The target is bacterial peptide deformylase.

Target sequence: MSDLELLPLNHPMLKVPPNEFDFEKEDAKEFAKLLWNRQKELGGVGLSANQVGRNSKVFTMGVDRGEDYNYQRVLFNPELMSYSEETISLEEGCLSAPGITLMVRRPITCTMSYKNEDNEVVMEEFEGLWARVALHEYDHMLGQNFTMRVSKIKLDRAIKKAKKYHKKLKRAIEMNK

Starting minibinder: MDQFEKYLVQYLYQFYKKAKKEGKKVTEEDFEREFNKFMKAAGLKGNKKFFKKILKKVKERLE

The predicted pose of the binder on its target:
């Protein structure tokens, strides 16, 4: 099985919409399990399959932090059906762009249609954190990402900060050896 | 910090900044109320230990 290596945002696979997931050719339950476990390993709140080298229109989102502390969704072949007119600007990060954070304006709620791991149609409205995460991951289903939703000036500033952050982190790790 | 903790720290940090711009004082009880509001809205339960961990990180960011 693939080790599901995390890809950088500039990787060609992340710049095109992934193929729809084919329930007749692949085991959706195993796919969902692998992607979810990888999301947890990476410490993310969401993860798209193409971010880990799988050319499939699938993403997971959620958290697993204890007894009463679980939320998990896997969305196969998601479609954005509607979203609120009201928006909010929040800081976002992406596992494929470590150290980069950007203020991104997005709808406060959204409704998606998708297939679950049992190949059943689900129509679900998301709010709050999970609307934000779902819309972020849906960008990946379009071959897009959060850096495309801000000005070049803001993006350049964030990239410079990320380079300084990486240098500081690398130095700190080396000093603790 | 994982991404969930980062979103939560961001939420409380922005809560504080908004309150300060409005000339309001923010107590630890105010932070805890907002923490529990965020957790409830996310469909999750909060606890005091996790709140304290998050609050420590918020205070570090305010420095």
């Amino acid at each position: 099985m693939s080790d599901l290596e995390l890809l950088p945002l500039n990787h060609p696979m992340l710049k095109v919409p992934p193929n729809e997931f084919d329930f007749e050719k692949e085991d959706a339950k195993e796919f969902a399990k692998l992607l979810w476990n990888r999301q947890k390993e990476l410490g993310g709140v969401g993860l798209s399959a193409n971010q880990v080298g799988r050319n499939s229109k699938v993403f997971t989102m959620g958290v697993d932090r204890g007894e009463d502390y679980n939320y998990q969704r896997v969305l196969f072949n998601p479609e954005l059906m509607s979203y609120s007119e009201e928006t909010i600007s929040l800081e976002e990060g992406c596992l494929s762009a470590p150290g980069i954070t950007l203020m991104v304006r997005r709808p406060i709620t959204c409704t998606m249609s998708y297939k679950n791991e049992d190949n059943e149609v689900v129509m679900e409205e998301f709010e709050g954190l999970w609307a934000r995460v779902a819309l972020h991951e849906y960008d990946h289903m379009l071959g897009q990402n959060f850096t495309m939703r801000v000005s070049k000036i803001k993006l350049d500033r964030a990239i410079k900060k990320a380079k300084k952050y990486h240098k500081k982190l690398k130095r700190a790790i080396e000093m603790n050896k | 910090m994982d991404q969930f903790e980062k979103y939560l720290v961001q939420y409380l940090y922005q809560f504080y900044k908004k309150a300060k711009k409005e000339g309001k004082k923010v107590t630890e009880e105010d932070f805890e109320r907002e923490f529990n509001k965020f957790m409830k809205a996310a469909g999750l339960k909060g606890n005091k230990k996790f709140f304290k961990k998050i609050l420590k990180k918020v205070k570090e960011r305010l420095e």

All structures and binding outcomes here come from computation, not from experiment.

What does Gln3→Glu/Phe4→Ser/Leu44→Lys do to the starting binder?

Predicted affinity is lower, and no reliable binding mode emerges. In the binder's first helix, Gln3 hydrogen-bonds to the backbone of target Val45, and Phe4 lies against target Val45, Val63, Arg65 and Leu129. Binder loop residue Leu44 also meets Val63. Polar and charged replacements probably suit this largely hydrophobic surface poorly.

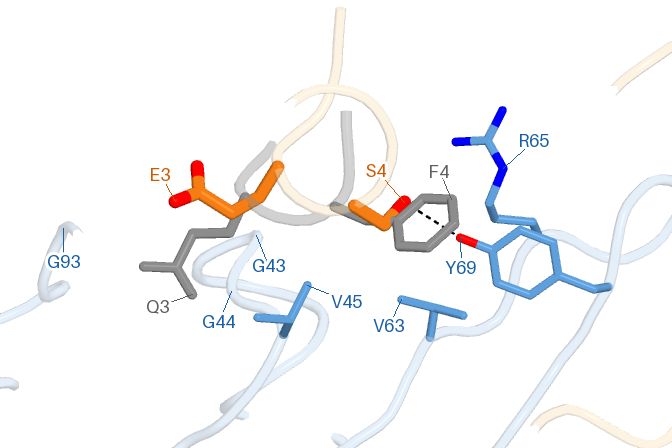
Gln3→Glu/Phe4→Ser near target Val45, Val63 and Arg65, with old side chains gray, new ones orange and target residues blue. Each close-up shows one of several predicted models, with close polar atoms joined by dashes; the text counts only contacts that most of the models share.

How does Gln10→Ser/Glu34→Gln compare with the starting design?

Predicted affinity is much higher, making this the baseline. Binder Gln10 hydrogen-bonds to the backbone of target Glu91, whereas the shorter serine bonds to its side chain. Position 34, in the second helix, has no lasting contact either way, though losing its charge could matter. Neither replacement can be credited alone.

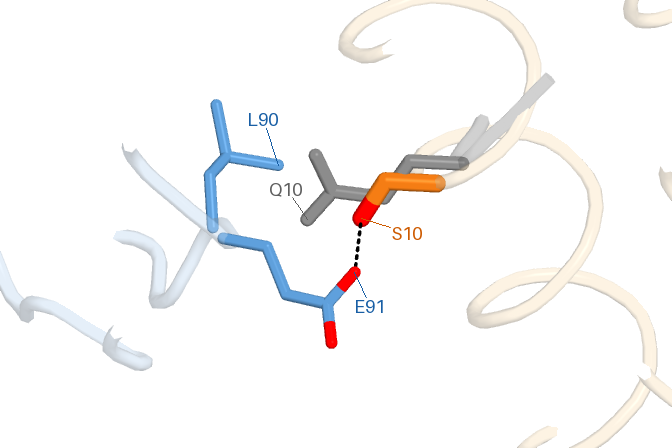
Gln10→Ser beside target Leu90 and Glu91.

What follows from Phe4→Asn/Glu5→Gln/Leu44→Lys?

The step is predicted to be strongly deleterious, and the binder's placement becomes uncertain. Binder Phe4 and Leu44 again give up their hydrophobic side chains, and neutral glutamine cannot reproduce Glu5's salt bridge to target Arg65.

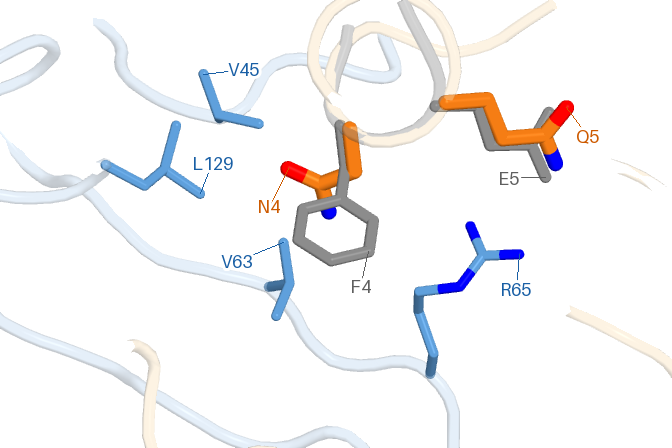
Phe4→Asn/Glu5→Gln laid onto the earlier pose, near target Val45, Val63, Arg65 and Leu129.

What is the effect of Asp2→Leu/Glu5→Asp/Gln14→Lys/Phe50→Tyr?

Predicted affinity is far lower, with no dependable model of the complex. In the baseline, binder Asp2 and Glu5 form salt bridges with target Arg65, Phe50 in the third helix rests on that arginine, and Gln14 touches target Met103. Removing one acid and shortening the other may undermine the charge pairing.

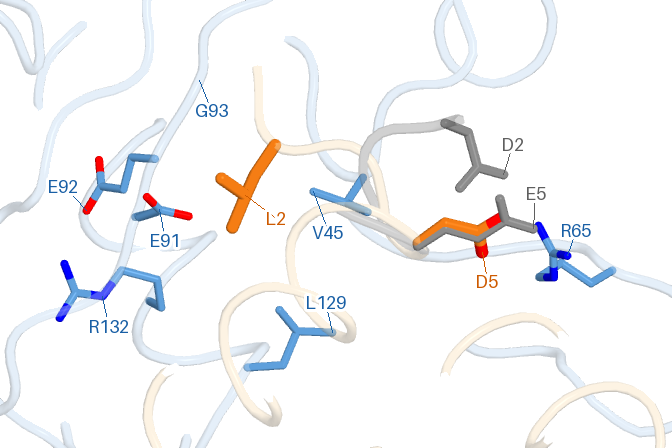
Asp2→Leu/Glu5→Asp laid onto the earlier pose, with target Arg65 and Glu91 among the residues drawn.

How does the binder fare with Tyr7→Ser/Phe38→Met/Asn47→Phe?

Predicted affinity is much lower. Binder Tyr7 spans target Val45, Glu92, Leu129 and Arg132, but serine only grazes Leu129. Met38 stays near Leu129, where Phe38 sat, and Phe47 merely brushes target Tyr69. The binder shifts, plausibly for want of the tyrosine ring's broad packing surface.

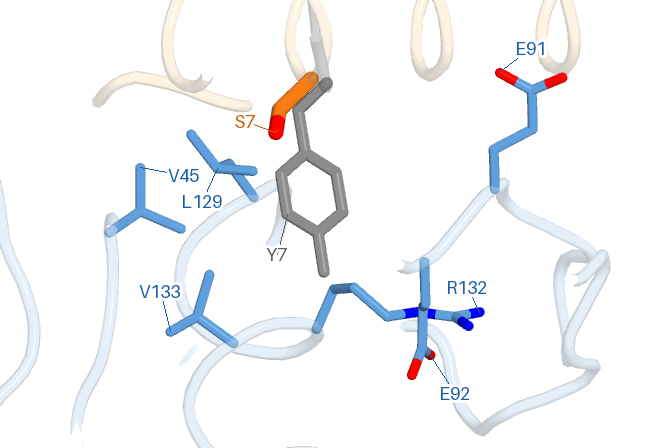
Tyr7→Ser near target Val45, Glu92, Leu129 and Arg132.

What happens with Asp2→Pro/Tyr7→Asp/Phe38→Val?

This combination is predicted to be highly deleterious, and no trustworthy pose results. It removes binder Asp2's charge and both the Tyr7 and Phe38 rings from around target Leu129. An aspartate at position 7 might also be repelled by target Glu92.

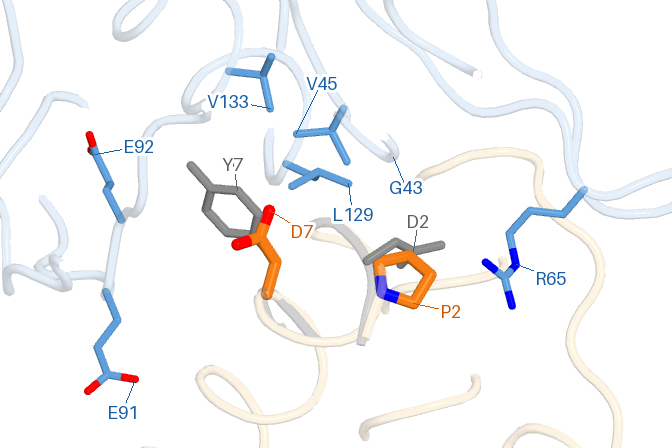
Tyr7→Asp/Asp2→Pro laid onto the earlier pose, near target Arg65, Glu92 and Leu129.

Where does Phe4→Leu/Gly46→Ser/Arg61→Glu lead?

Predicted affinity is lower. Of the target residues that binder Phe4 covers, leucine retains just Val63. Reversing the charge at binder position 61, in the third helix, removes the salt bridge to target Glu91, while loop position 46 stays clear of the target. Lost packing and lost charge pairing could both contribute.

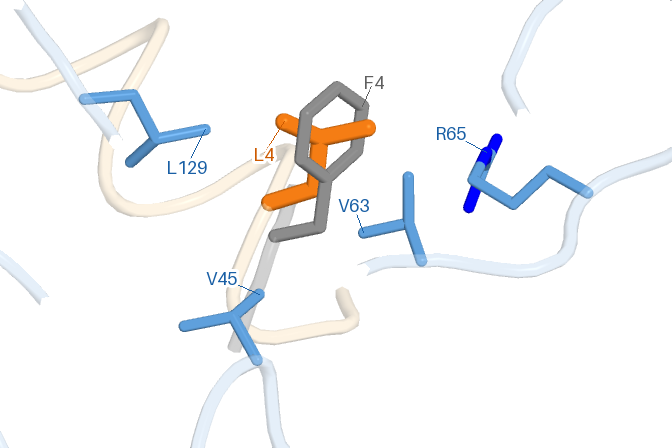
Phe4→Leu beside target Val45, Val63, Arg65 and Leu129.

What does Lys45→Phe do on its own?

It is predicted to be deleterious. Binder Lys45, in the loop after the second helix, lightly touches target Asp68 and Tyr69. Phenylalanine hydrogen-bonds to Tyr69 through its backbone, but its ring finds no steady packing. Losing a positive charge near the acidic Asp68 may be the cost.

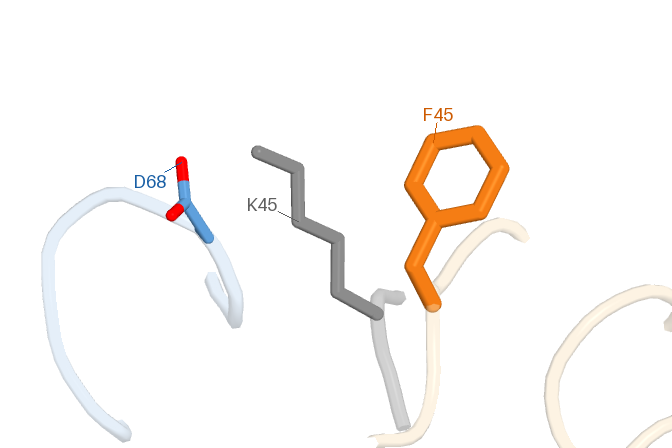
Lys45→Phe near target Asp68.

And Asn47→Lys, in the same loop?

Predicted affinity is higher, and the replacement joins the baseline. Binder Asn47 has no persistent contact, whereas lysine lies along target Asp68, forms a salt bridge with it and hydrogen-bonds through its backbone to target Tyr69. A long, positive side chain appears well matched to this acidic loop.

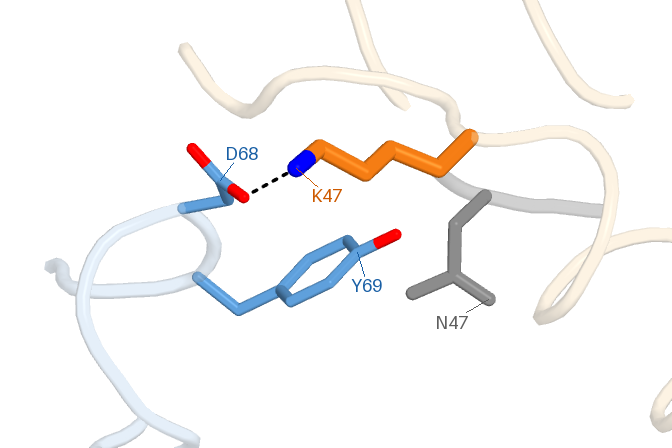
Asn47→Lys with target Asp68 and Tyr69.

What comes of Leu8→Ile/Ala41→Thr/Gly46→Pro?

The step is predicted to be beneficial, so all three are carried forward. Binder Ala41, in the second helix, only skims target Glu127 and Gly128, while the larger threonine packs against Glu127. Ile8 makes no steady contact, and Pro46 hardly reaches target Tyr69, though it may stiffen the loop. Binder Tyr11 also gains target Ile88 and Leu90, so the benefit could have several sources.

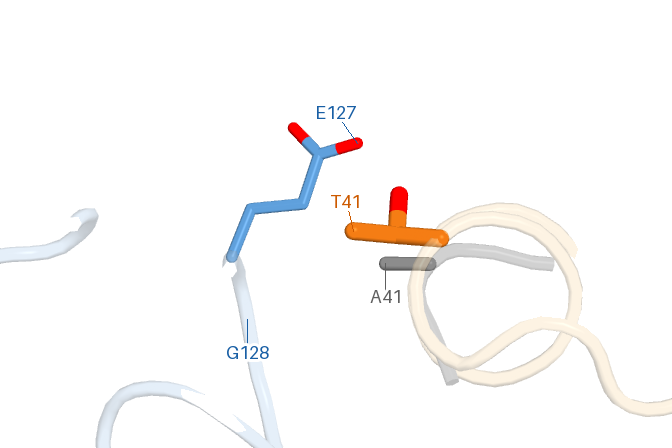
Ala41→Thr next to target Glu127 and Gly128.

How does Gln3→Leu/Ala42→Lys/Lys47→Thr/Arg61→His perform?

Predicted affinity is far lower. Binder Leu3 cannot make glutamine's hydrogen bonds to the backbone of target Val45 and Gly93. Lys42 loses alanine's close fit against target Leu129 and Trp130. The salt bridges to target Asp68 and Glu91 also disappear, although Thr47 hydrogen-bonds to Asp68. Any of these losses may matter.

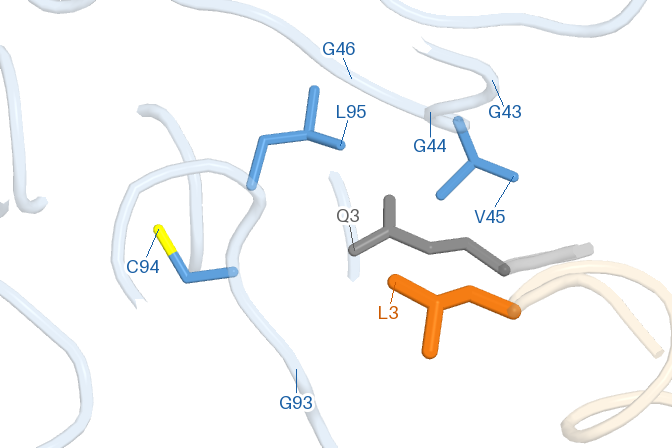
Gln3→Leu near target Gly44, Val45, Gly93 and Leu95.

What about Phe4→Gln/Lys47→Arg?

The pair is predicted to be strongly deleterious. Binder Arg47 preserves the salt bridge to target Asp68, though not the backbone hydrogen bond to Tyr69. Gln4 hydrogen-bonds to target Arg65 but leaves Leu129, and binder Glu5 loses its salt bridge to Arg65. The new polar contact seems a poor trade for the ring.

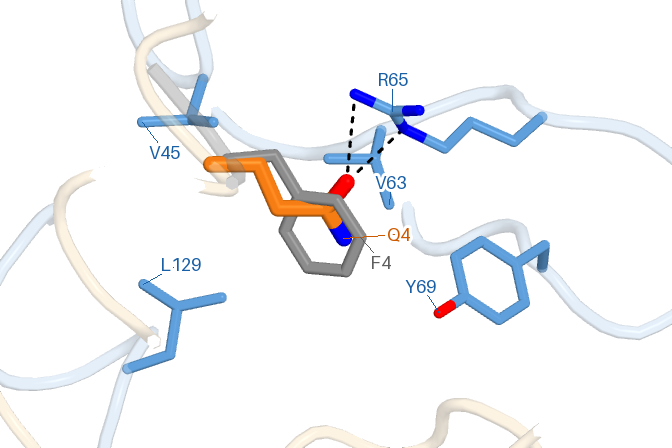
Phe4→Gln near target Val63, Arg65 and Leu129.

What does the single replacement Phe4→Ile bring?

Predicted affinity is much lower. Isoleucine still touches target Val63 and Leu129 but no longer Arg65, and binder Glu5, Tyr11 and Ala42 also lose packing. Hydrophobicity alone appears insufficient here: the flat ring may both support the arginine and seat the helix.

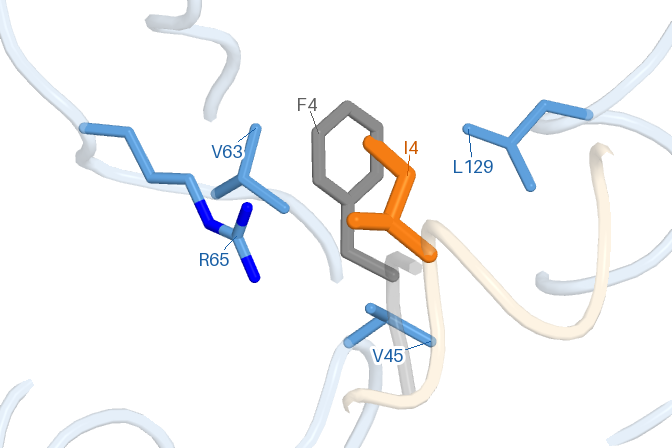
Phe4→Ile against target Val45, Val63, Arg65 and Leu129.

How does Ala42→Trp affect the design?

It is predicted to be highly deleterious. Binder Ala42 nestles against target Leu129 and Trp130, with its backbone hydrogen-bonded to the latter. Tryptophan exchanges all this for contact with target Gly128, and binder Tyr11 parts from target Ile88 and Leu90. The bulky ring probably prevents a close approach.

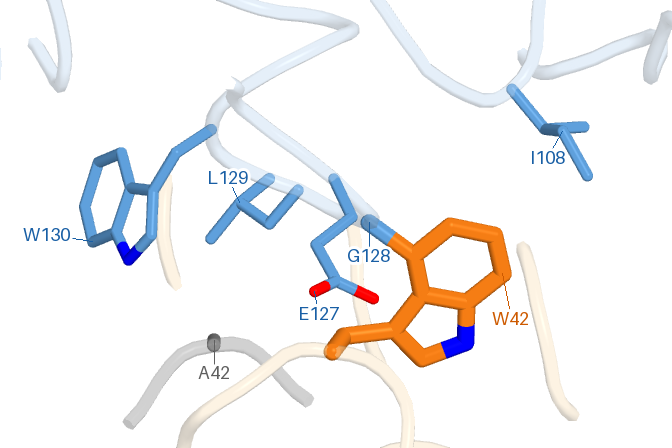
Ala42→Trp near target Gly128, Leu129 and Trp130.

What results from Lys6→Arg/Ala19→Ser/Asn36→Phe/Lys56→Pro?

Predicted affinity is higher, and this becomes the baseline. Binder Arg6, in the first helix, reaches target Glu91 and Thr101, where lysine made no steady contact. Binder Tyr7 adds target Val133, and Gln14 hydrogen-bonds to the backbone of target Ser89. The other replacements lie off the interface, but indirect effects are possible, so arginine cannot take sole credit.

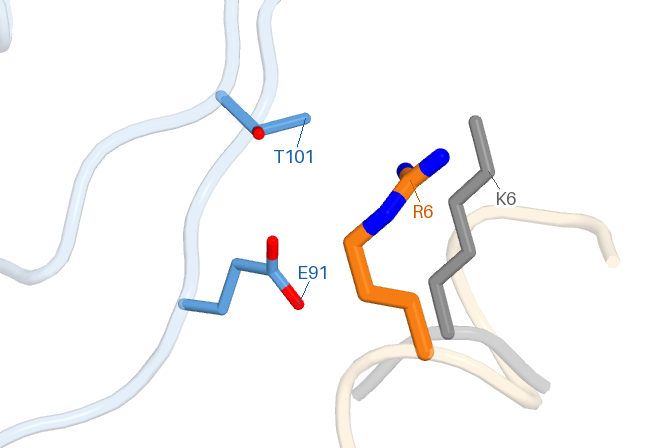
Lys6→Arg beside target Glu91 and Thr101.

What is the outcome of Thr41→His/Ala42→Phe/Lys45→Arg/Lys47→Leu?

Predicted affinity is far lower. Binder His41 loses threonine's contact with target Glu127, and Phe42 touches target Gly128 and Leu129 but loses Trp130, again suggesting too much bulk. Arg45 hydrogen-bonds to the backbone of target Glu67, while Leu47 packs against target Asp68 and Tyr69 without a complementary charge.

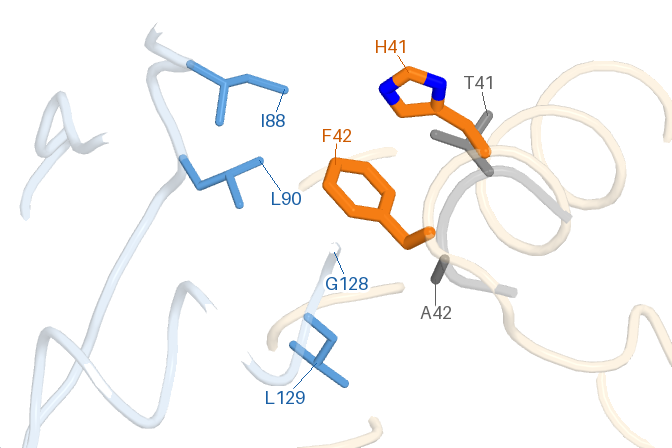
Ala42→Phe/Thr41→His near target Gly128 and Leu129, with the old binder laid onto the new pose.

How does Gln3→Val/Tyr7→Lys/Ala42→Trp/Lys47→Val turn out?

The step is predicted to be strongly deleterious, leaving no convincing binding mode. It removes binder Gln3's hydrogen-bonding amide, Tyr7's ring and Lys47's charge, and repeats the tryptophan already disfavored on its own. Lys7 might also be repelled by target Arg132.

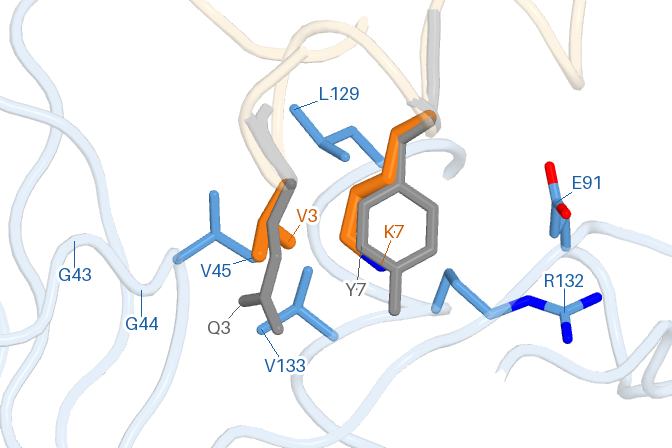
Tyr7→Lys/Gln3→Val laid onto the earlier pose, near target Val45, Leu129 and Arg132.

Which design is best overall?

It carries Lys6→Arg/Leu8→Ile/Gln10→Ser/Ala19→Ser/Glu34→Gln/Asn36→Phe/Ala41→Thr/Gly46→Pro/Asn47→Lys/Lys56→Pro. Its interface is confidently modelled, and its predicted affinity is much higher than at the start.

Final sequence: MDQFERYIVSYLYQFYKKSKKEGKKVTEEDFERQFFKFMKTAGLKPKKKFFKKILPKVKERLE

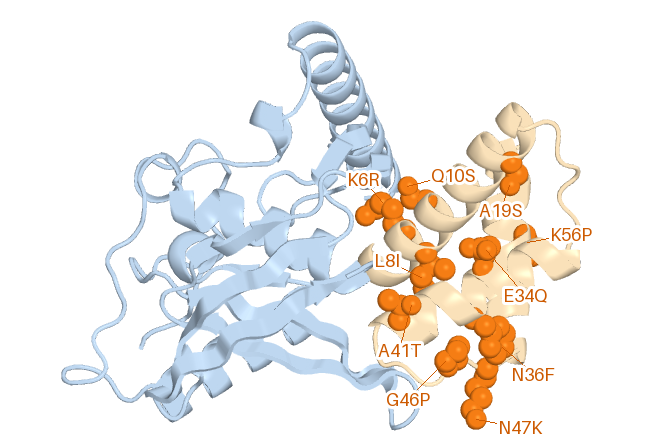
The final complex, with the target pale blue, the binder pale orange and side chains that differ from the start as orange spheres.

What does this target want from a binder?

The predictions favor aromatic packing around target Val45, Val63 and Leu129, supplied by binder Phe4, Tyr7 and Phe38. They also favor a small residue at binder position 42, against target Trp130, and lysines at 45 and 47, near target Asp68. Single replacements support positions 4, 42, 45 and 47; the rest is inferred from combined steps.

Around this core, the favored design keeps Gln3 for hydrogen bonding to the target backbone, hydrophobic Leu44 by target Tyr69, and acidic Asp2 and Glu5 for target Arg65. It sets Arg6, Ser10 and Arg61 by target Glu91, and Thr41 by target Glu127. The predictions argue against giving up the rings at binder positions 4 and 7, adding bulk at 42, or removing charges that complement the target.